Substitutions in a nanobody against a DUF6455 domain

The binder covers a mostly helical surface of a DUF6455 domain-containing protein from Rhodobacterales. One helix presents aspartates, a methionine and a histidine, while a nearby loop and a second helix offer mainly small side chains.

Target sequence: MPIDFSVRPLGDPMHHFWLAQSMAKATGVDLVGAMQGGRIAQQDWADMITHCRGCAWAEGCAHWLDAQESGMADVPSDCVNAAVFTGLKT

Starting nanobody: QVQLQESGGGLVQAGGSLRLSCAASGNISSLFYAGWYRQAPGKEREFVAGIFGRITSYADSVKGRFTISRDNAKNTVYLQMNSLKPEDTAVYYCAAGFRGDYGAYWGQGTQVTVSS

Residues are numbered sequentially along each chain, not by an antibody scheme. All structures and outcomes here come from comparing computed models, and none has been measured. Each step makes a substitution in the template, meaning the best design so far.

Step 1. In the A104P variant, the interaction with the target is predicted to be greatly weakened. A104 in the binder's CDR3 rests against target V80, but with proline no reliable binding arrangement emerges. Proline restricts the backbone and may distort the neighboring G103, which hydrogen-bonds to target H51.

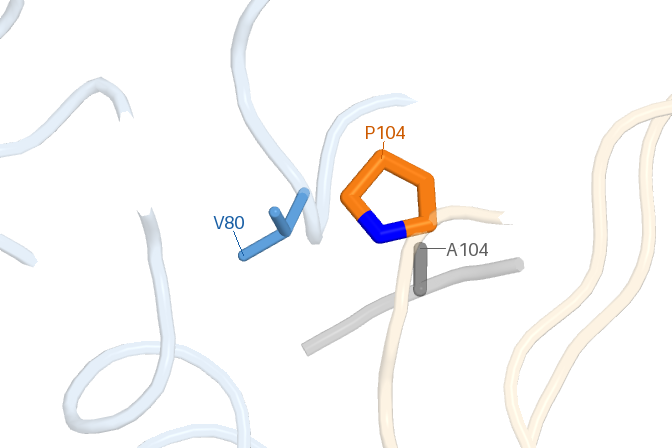
A104P beside target V80, with the old side chain in gray, the new one in orange and target residues in blue. In every panel, a dashed line is a polar contact in that particular model; the text follows the consensus of the predictions, so the two can differ.

Step 2. If G100R is introduced, predicted binding stays about the same. This CDR3 glycine only grazes target D47. Arginine adds a hydrogen bond to D47, but through its backbone, so the new charge finds no evident use. The template is unchanged.

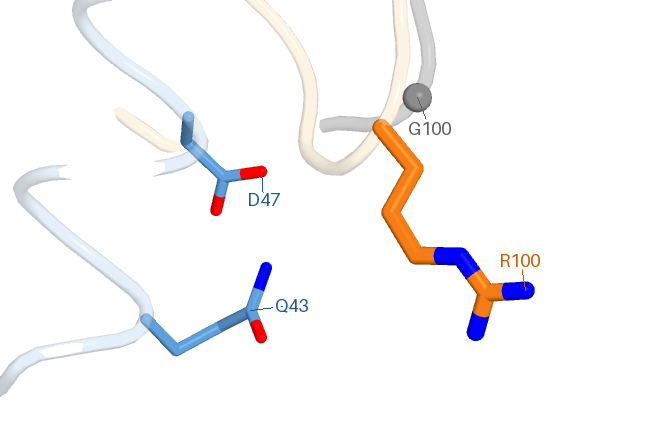
G100R with target Q43 and D47.

Step 3. The F52M variant is expected to bind less tightly than the template. F52 in CDR2 lies against target I40, D44 and V84, whereas methionine leaves the binder's placement uncertain. A flexible chain may be a poor replacement for a flat, rigid ring here.

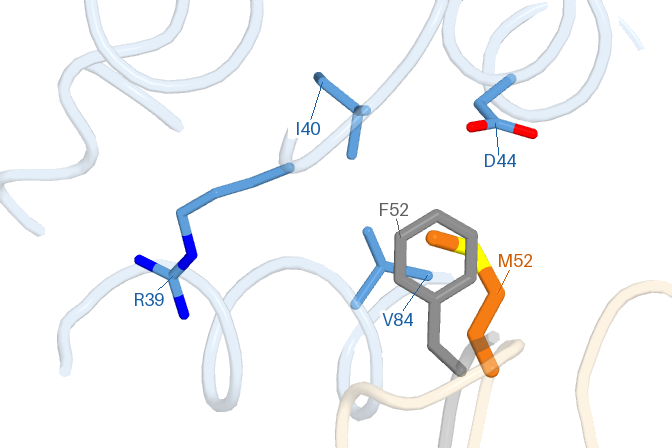
F52M with target R39, I40, D44 and V84.

Step 4. In the Y33Q variant, the modelled interaction is strengthened. The CDR1 tyrosine touches target H51 and V84 and hydrogen-bonds to the V80 backbone. Glutamine keeps that bond and adds others to target H51, N81 and the backbone of A83 and V84. Its amide both donates and accepts hydrogen bonds, which probably suits these polar groups. Binder G100 also gains a backbone bond to target D47. Y33Q joins the template.

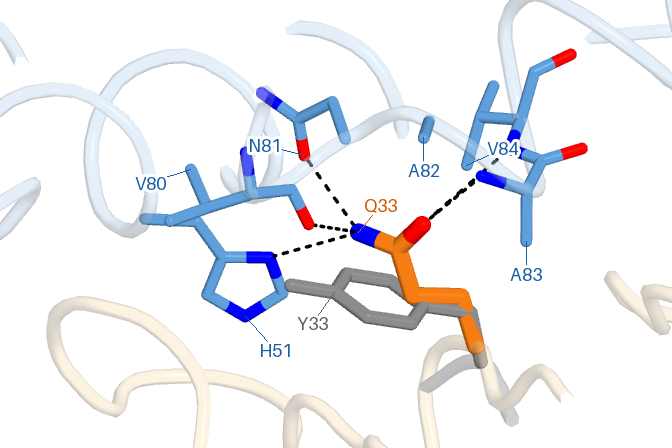
Y33Q with target H51, V80, N81, A83 and V84.

Step 5. With F32I, predicted binding changes little. F32 in CDR1 spans target D44, D47, M48, H51 and V84, while isoleucine reaches only D47 and H51. Binder F47 and S57 gain hydrogen bonds to target S77 and A83, respectively, but binder Q33 loses its bonds to V80 and A83. These changes may cancel, and the template keeps F32.

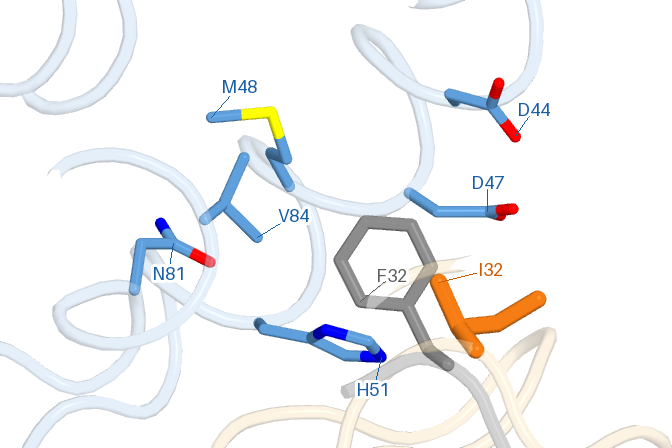
F32I with target D44, D47, M48, H51 and V84.

Step 6. The D101G variant is expected to bind as well as the template. Either residue at this CDR3 position only brushes target T50 and H51, so the aspartate seems dispensable. Binder Q33 loses its bond to H51 at no apparent cost. The substitution is not kept.

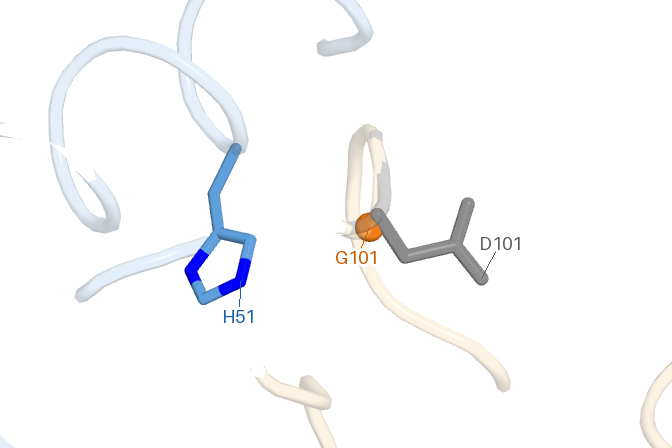
D101G beside target H51.

Step 7. In the F32Y variant, the predicted interaction is weakened. Tyrosine keeps the phenylalanine's contacts and adds hydrogen bonds to the backbone of target D44 and M48. Next door, however, binder Q33 loses its bonds to target H51, A83 and V84. Accommodating the hydroxyl may disturb more than it contributes.

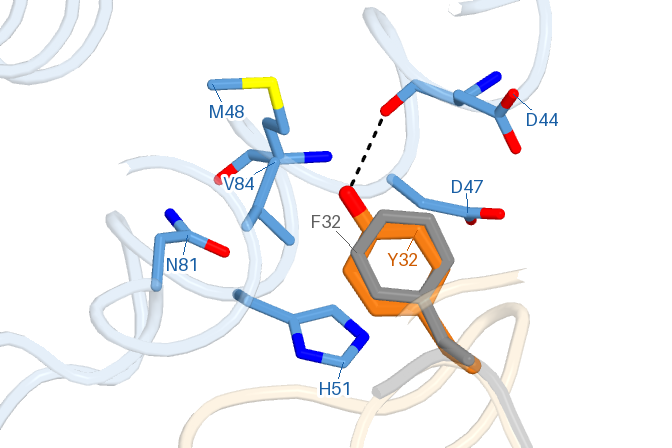
F32Y with target D44, D47, M48, H51 and V84.

Step 8. If Y102D is introduced, binding is predicted to weaken. Y102 in CDR3 leans on target L10 and T50, and aspartate retains only L10. Binder Q33 loses its bond to target H51, and the backbone pairing of binder G103 with H51 also goes. A charge beside leucine may be unfavorable enough to shift the loop.

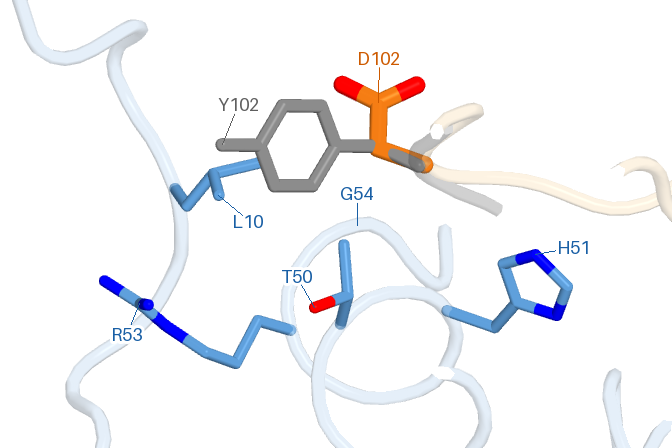
Y102D with target L10, T50 and H51.

Step 9. The A104L variant is expected to bind more tightly than the template. Leucine meets target V80 just as alanine does, and its larger nonpolar side chain plausibly covers the valine better. Framework residue F47 gains contacts with target S77, A82 and A83, while binder Q33 loses some with N81 and A83. A104L is carried forward alongside Y33Q.

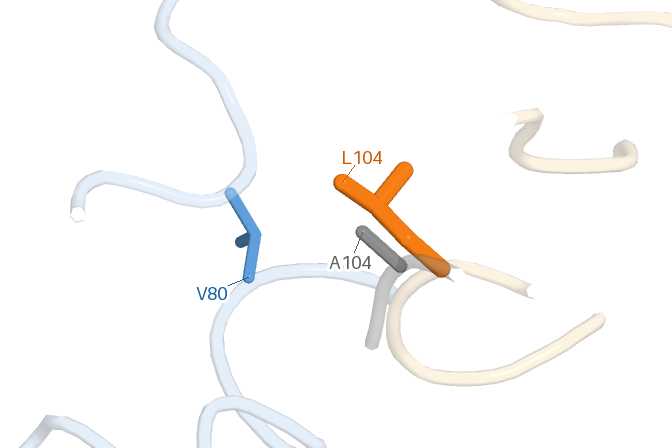
A104L beside target V80.

Step 10. In the S57D variant, the computed interaction is much weaker. The CDR2 serine touches target T86 and hydrogen-bonds to the A83 backbone. Aspartate keeps only the T86 contact, and binder F47 loses touch with target A82. A carboxylate cannot donate a hydrogen bond to a backbone carbonyl, and its charge is probably costly so close to the helix.

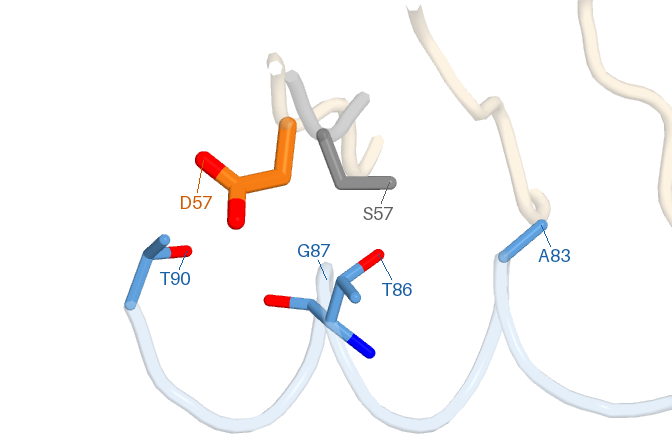
S57D with target A83, T86 and G87.

Step 11. If F52H is introduced, predicted binding stays about level. Histidine keeps the contact with target V84 but gives up I40 and D44. Set beside methionine in step 3, this suggests that a flat ring matters more than hydrophobicity alone. Binder S57 also loses its bond to target A83, so that loss alone is unlikely to explain step 10. The template retains F52.

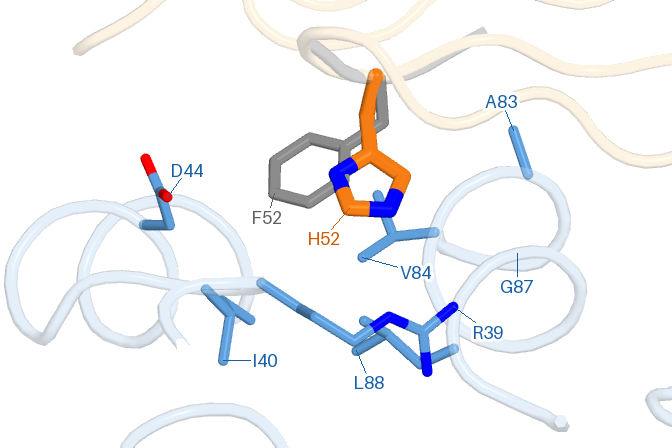
F52H with target I40, D44 and V84.

Step 12. The Y102S variant is expected to match the template in binding. Tyrosine now touches target L10, T50 and R53, and serine reaches only T50. Since the ring can go, the penalty in step 8 more likely reflects aspartate's charge than its small size. Y102 stays.

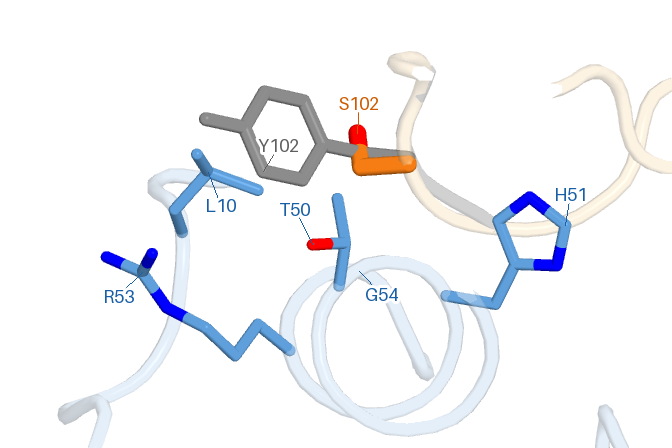
Y102S with target L10, T50 and R53.

Step 13. In the Y58L variant, the predicted interaction is preserved. Neither residue at this CDR2 position makes a lasting contact with the target, which fits the neutral result. The template does not change.

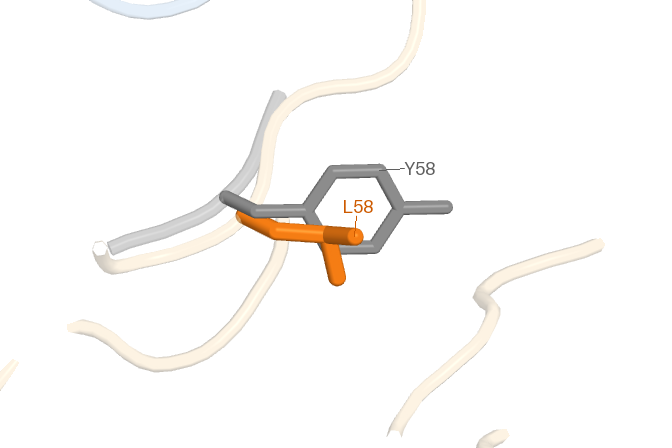
Y58L, with no target residue close enough to be drawn.

Step 14. If F32I is introduced into the present template, binding is predicted to improve. Again the contacts at this position shrink to target D47 and H51. This time binder F52 trades target I40 for M48, binder I55 reaches target L88, and binder Q33 rests against H51 while loosening from V80 and V84. The smaller side chain may let its neighbors settle differently. The template differs from that of step 5 only by A104L, so the benefit appears to depend on that leucine. F32I is kept.

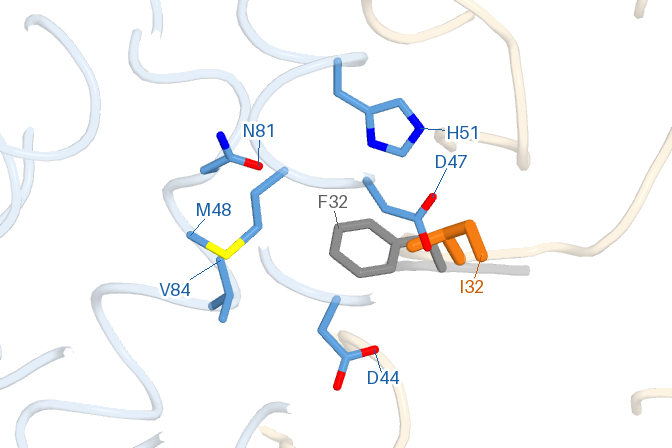
F32I in the A104L background, with target D44, D47, M48, H51 and V84.

Step 15. The I32V variant is expected to bind about as tightly as the template. Valine touches the same target residues, D47 and H51, and binder Q33 regains its bond to the target V80 backbone. Either branched, nonpolar side chain seems to fit, and I32 remains.

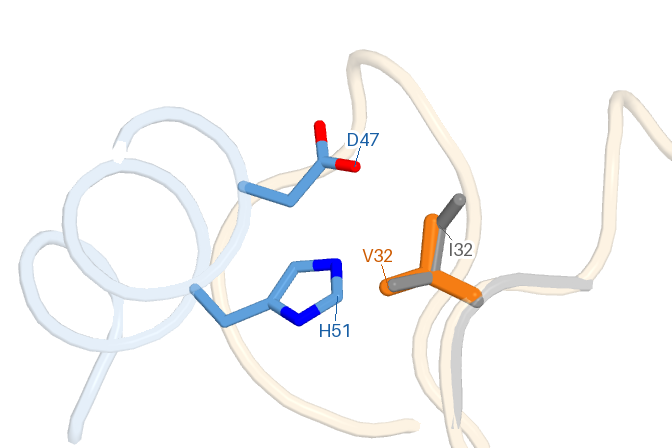
I32V with target D47 and H51.

Step 16. In the I55R variant, the modelled interaction is sharply weakened. I55 in CDR2 sits against target G87 and L88. Arginine hydrogen-bonds to the G87 backbone but gives up that nonpolar fit and brings its positive charge close to target R39. Repulsion and lost packing probably both contribute.

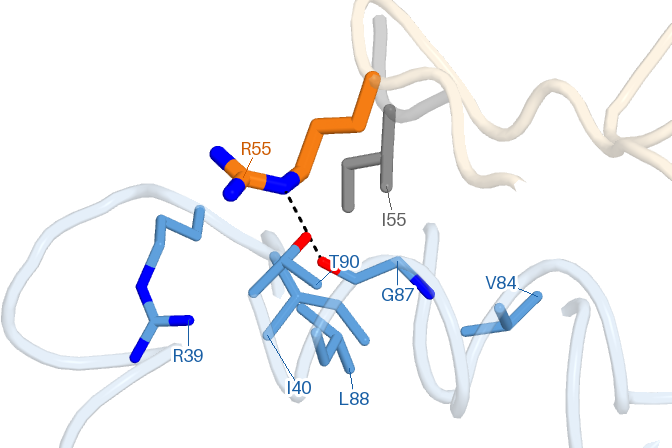
I55R with target R39, G87 and L88.

Step 17. If I32H is introduced, predicted binding falls steeply. Histidine keeps the contacts with target D47 and H51, reaches M48, and hydrogen-bonds to H51 and the D44 backbone. Meanwhile binder Q33 loses H51 and binder F52 loses M48. As with tyrosine in step 7, a polar ring seems to make its own bonds at its neighbors' expense.

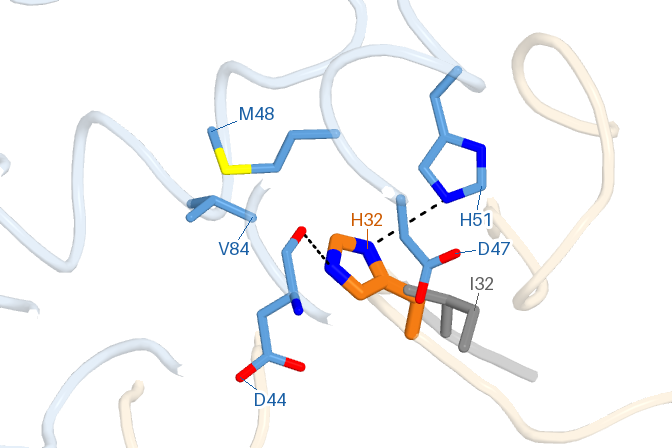
I32H with target D44, D47, M48 and H51.

The best design overall is F32I+Y33Q+A104L. It has a confidently modelled interface and is predicted to bind far better than the starting nanobody.

Final sequence: QVQLQESGGGLVQAGGSLRLSCAASGNISSLIQAGWYRQAPGKEREFVAGIFGRITSYADSVKGRFTISRDNAKNTVYLQMNSLKPEDTAVYYCAAGFRGDYGLYWGQGTQVTVSS

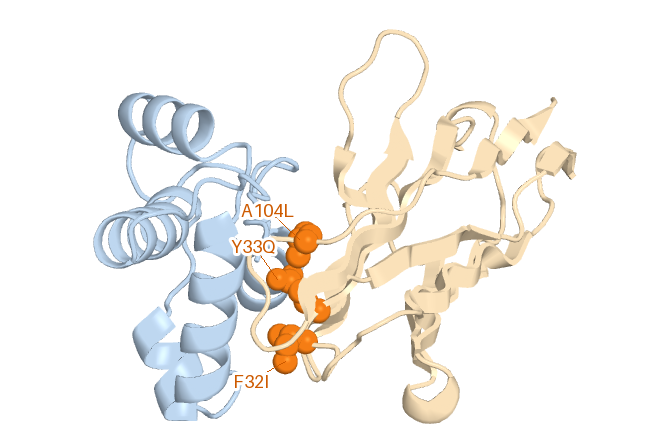
The final complex, with the target in pale blue, the binder in pale orange and the side chains that differ from the start as orange spheres.

The predictions favor a binder organized around target H51, which receives hydrogen bonds from binder Q33 and the backbone of F98 and G103. They prefer glutamine to tyrosine at binder position 33, where it also reaches target N81, and leucine at 104 against target V80. With that leucine present, position 32 does best with isoleucine or valine.

In CDR2, the models favor a flat ring at 52 against target V84, a nonpolar residue at 55 beside target G87 and L88, and a small neutral residue such as serine at 57. Binder F47 covers the target's second helix and R99 forms a salt bridge with target D47, though neither was varied. Binder positions 58, 100 and 101 tolerate the substitutions tried, and 102 accepts serine.

The predictions argue against polar rings at binder position 32, methionine at 52, positive charge at 55, negative charge at 57 or 102, and proline at 104. On this surface, a new hydrogen bond is worth judging together with what the neighboring residues lose.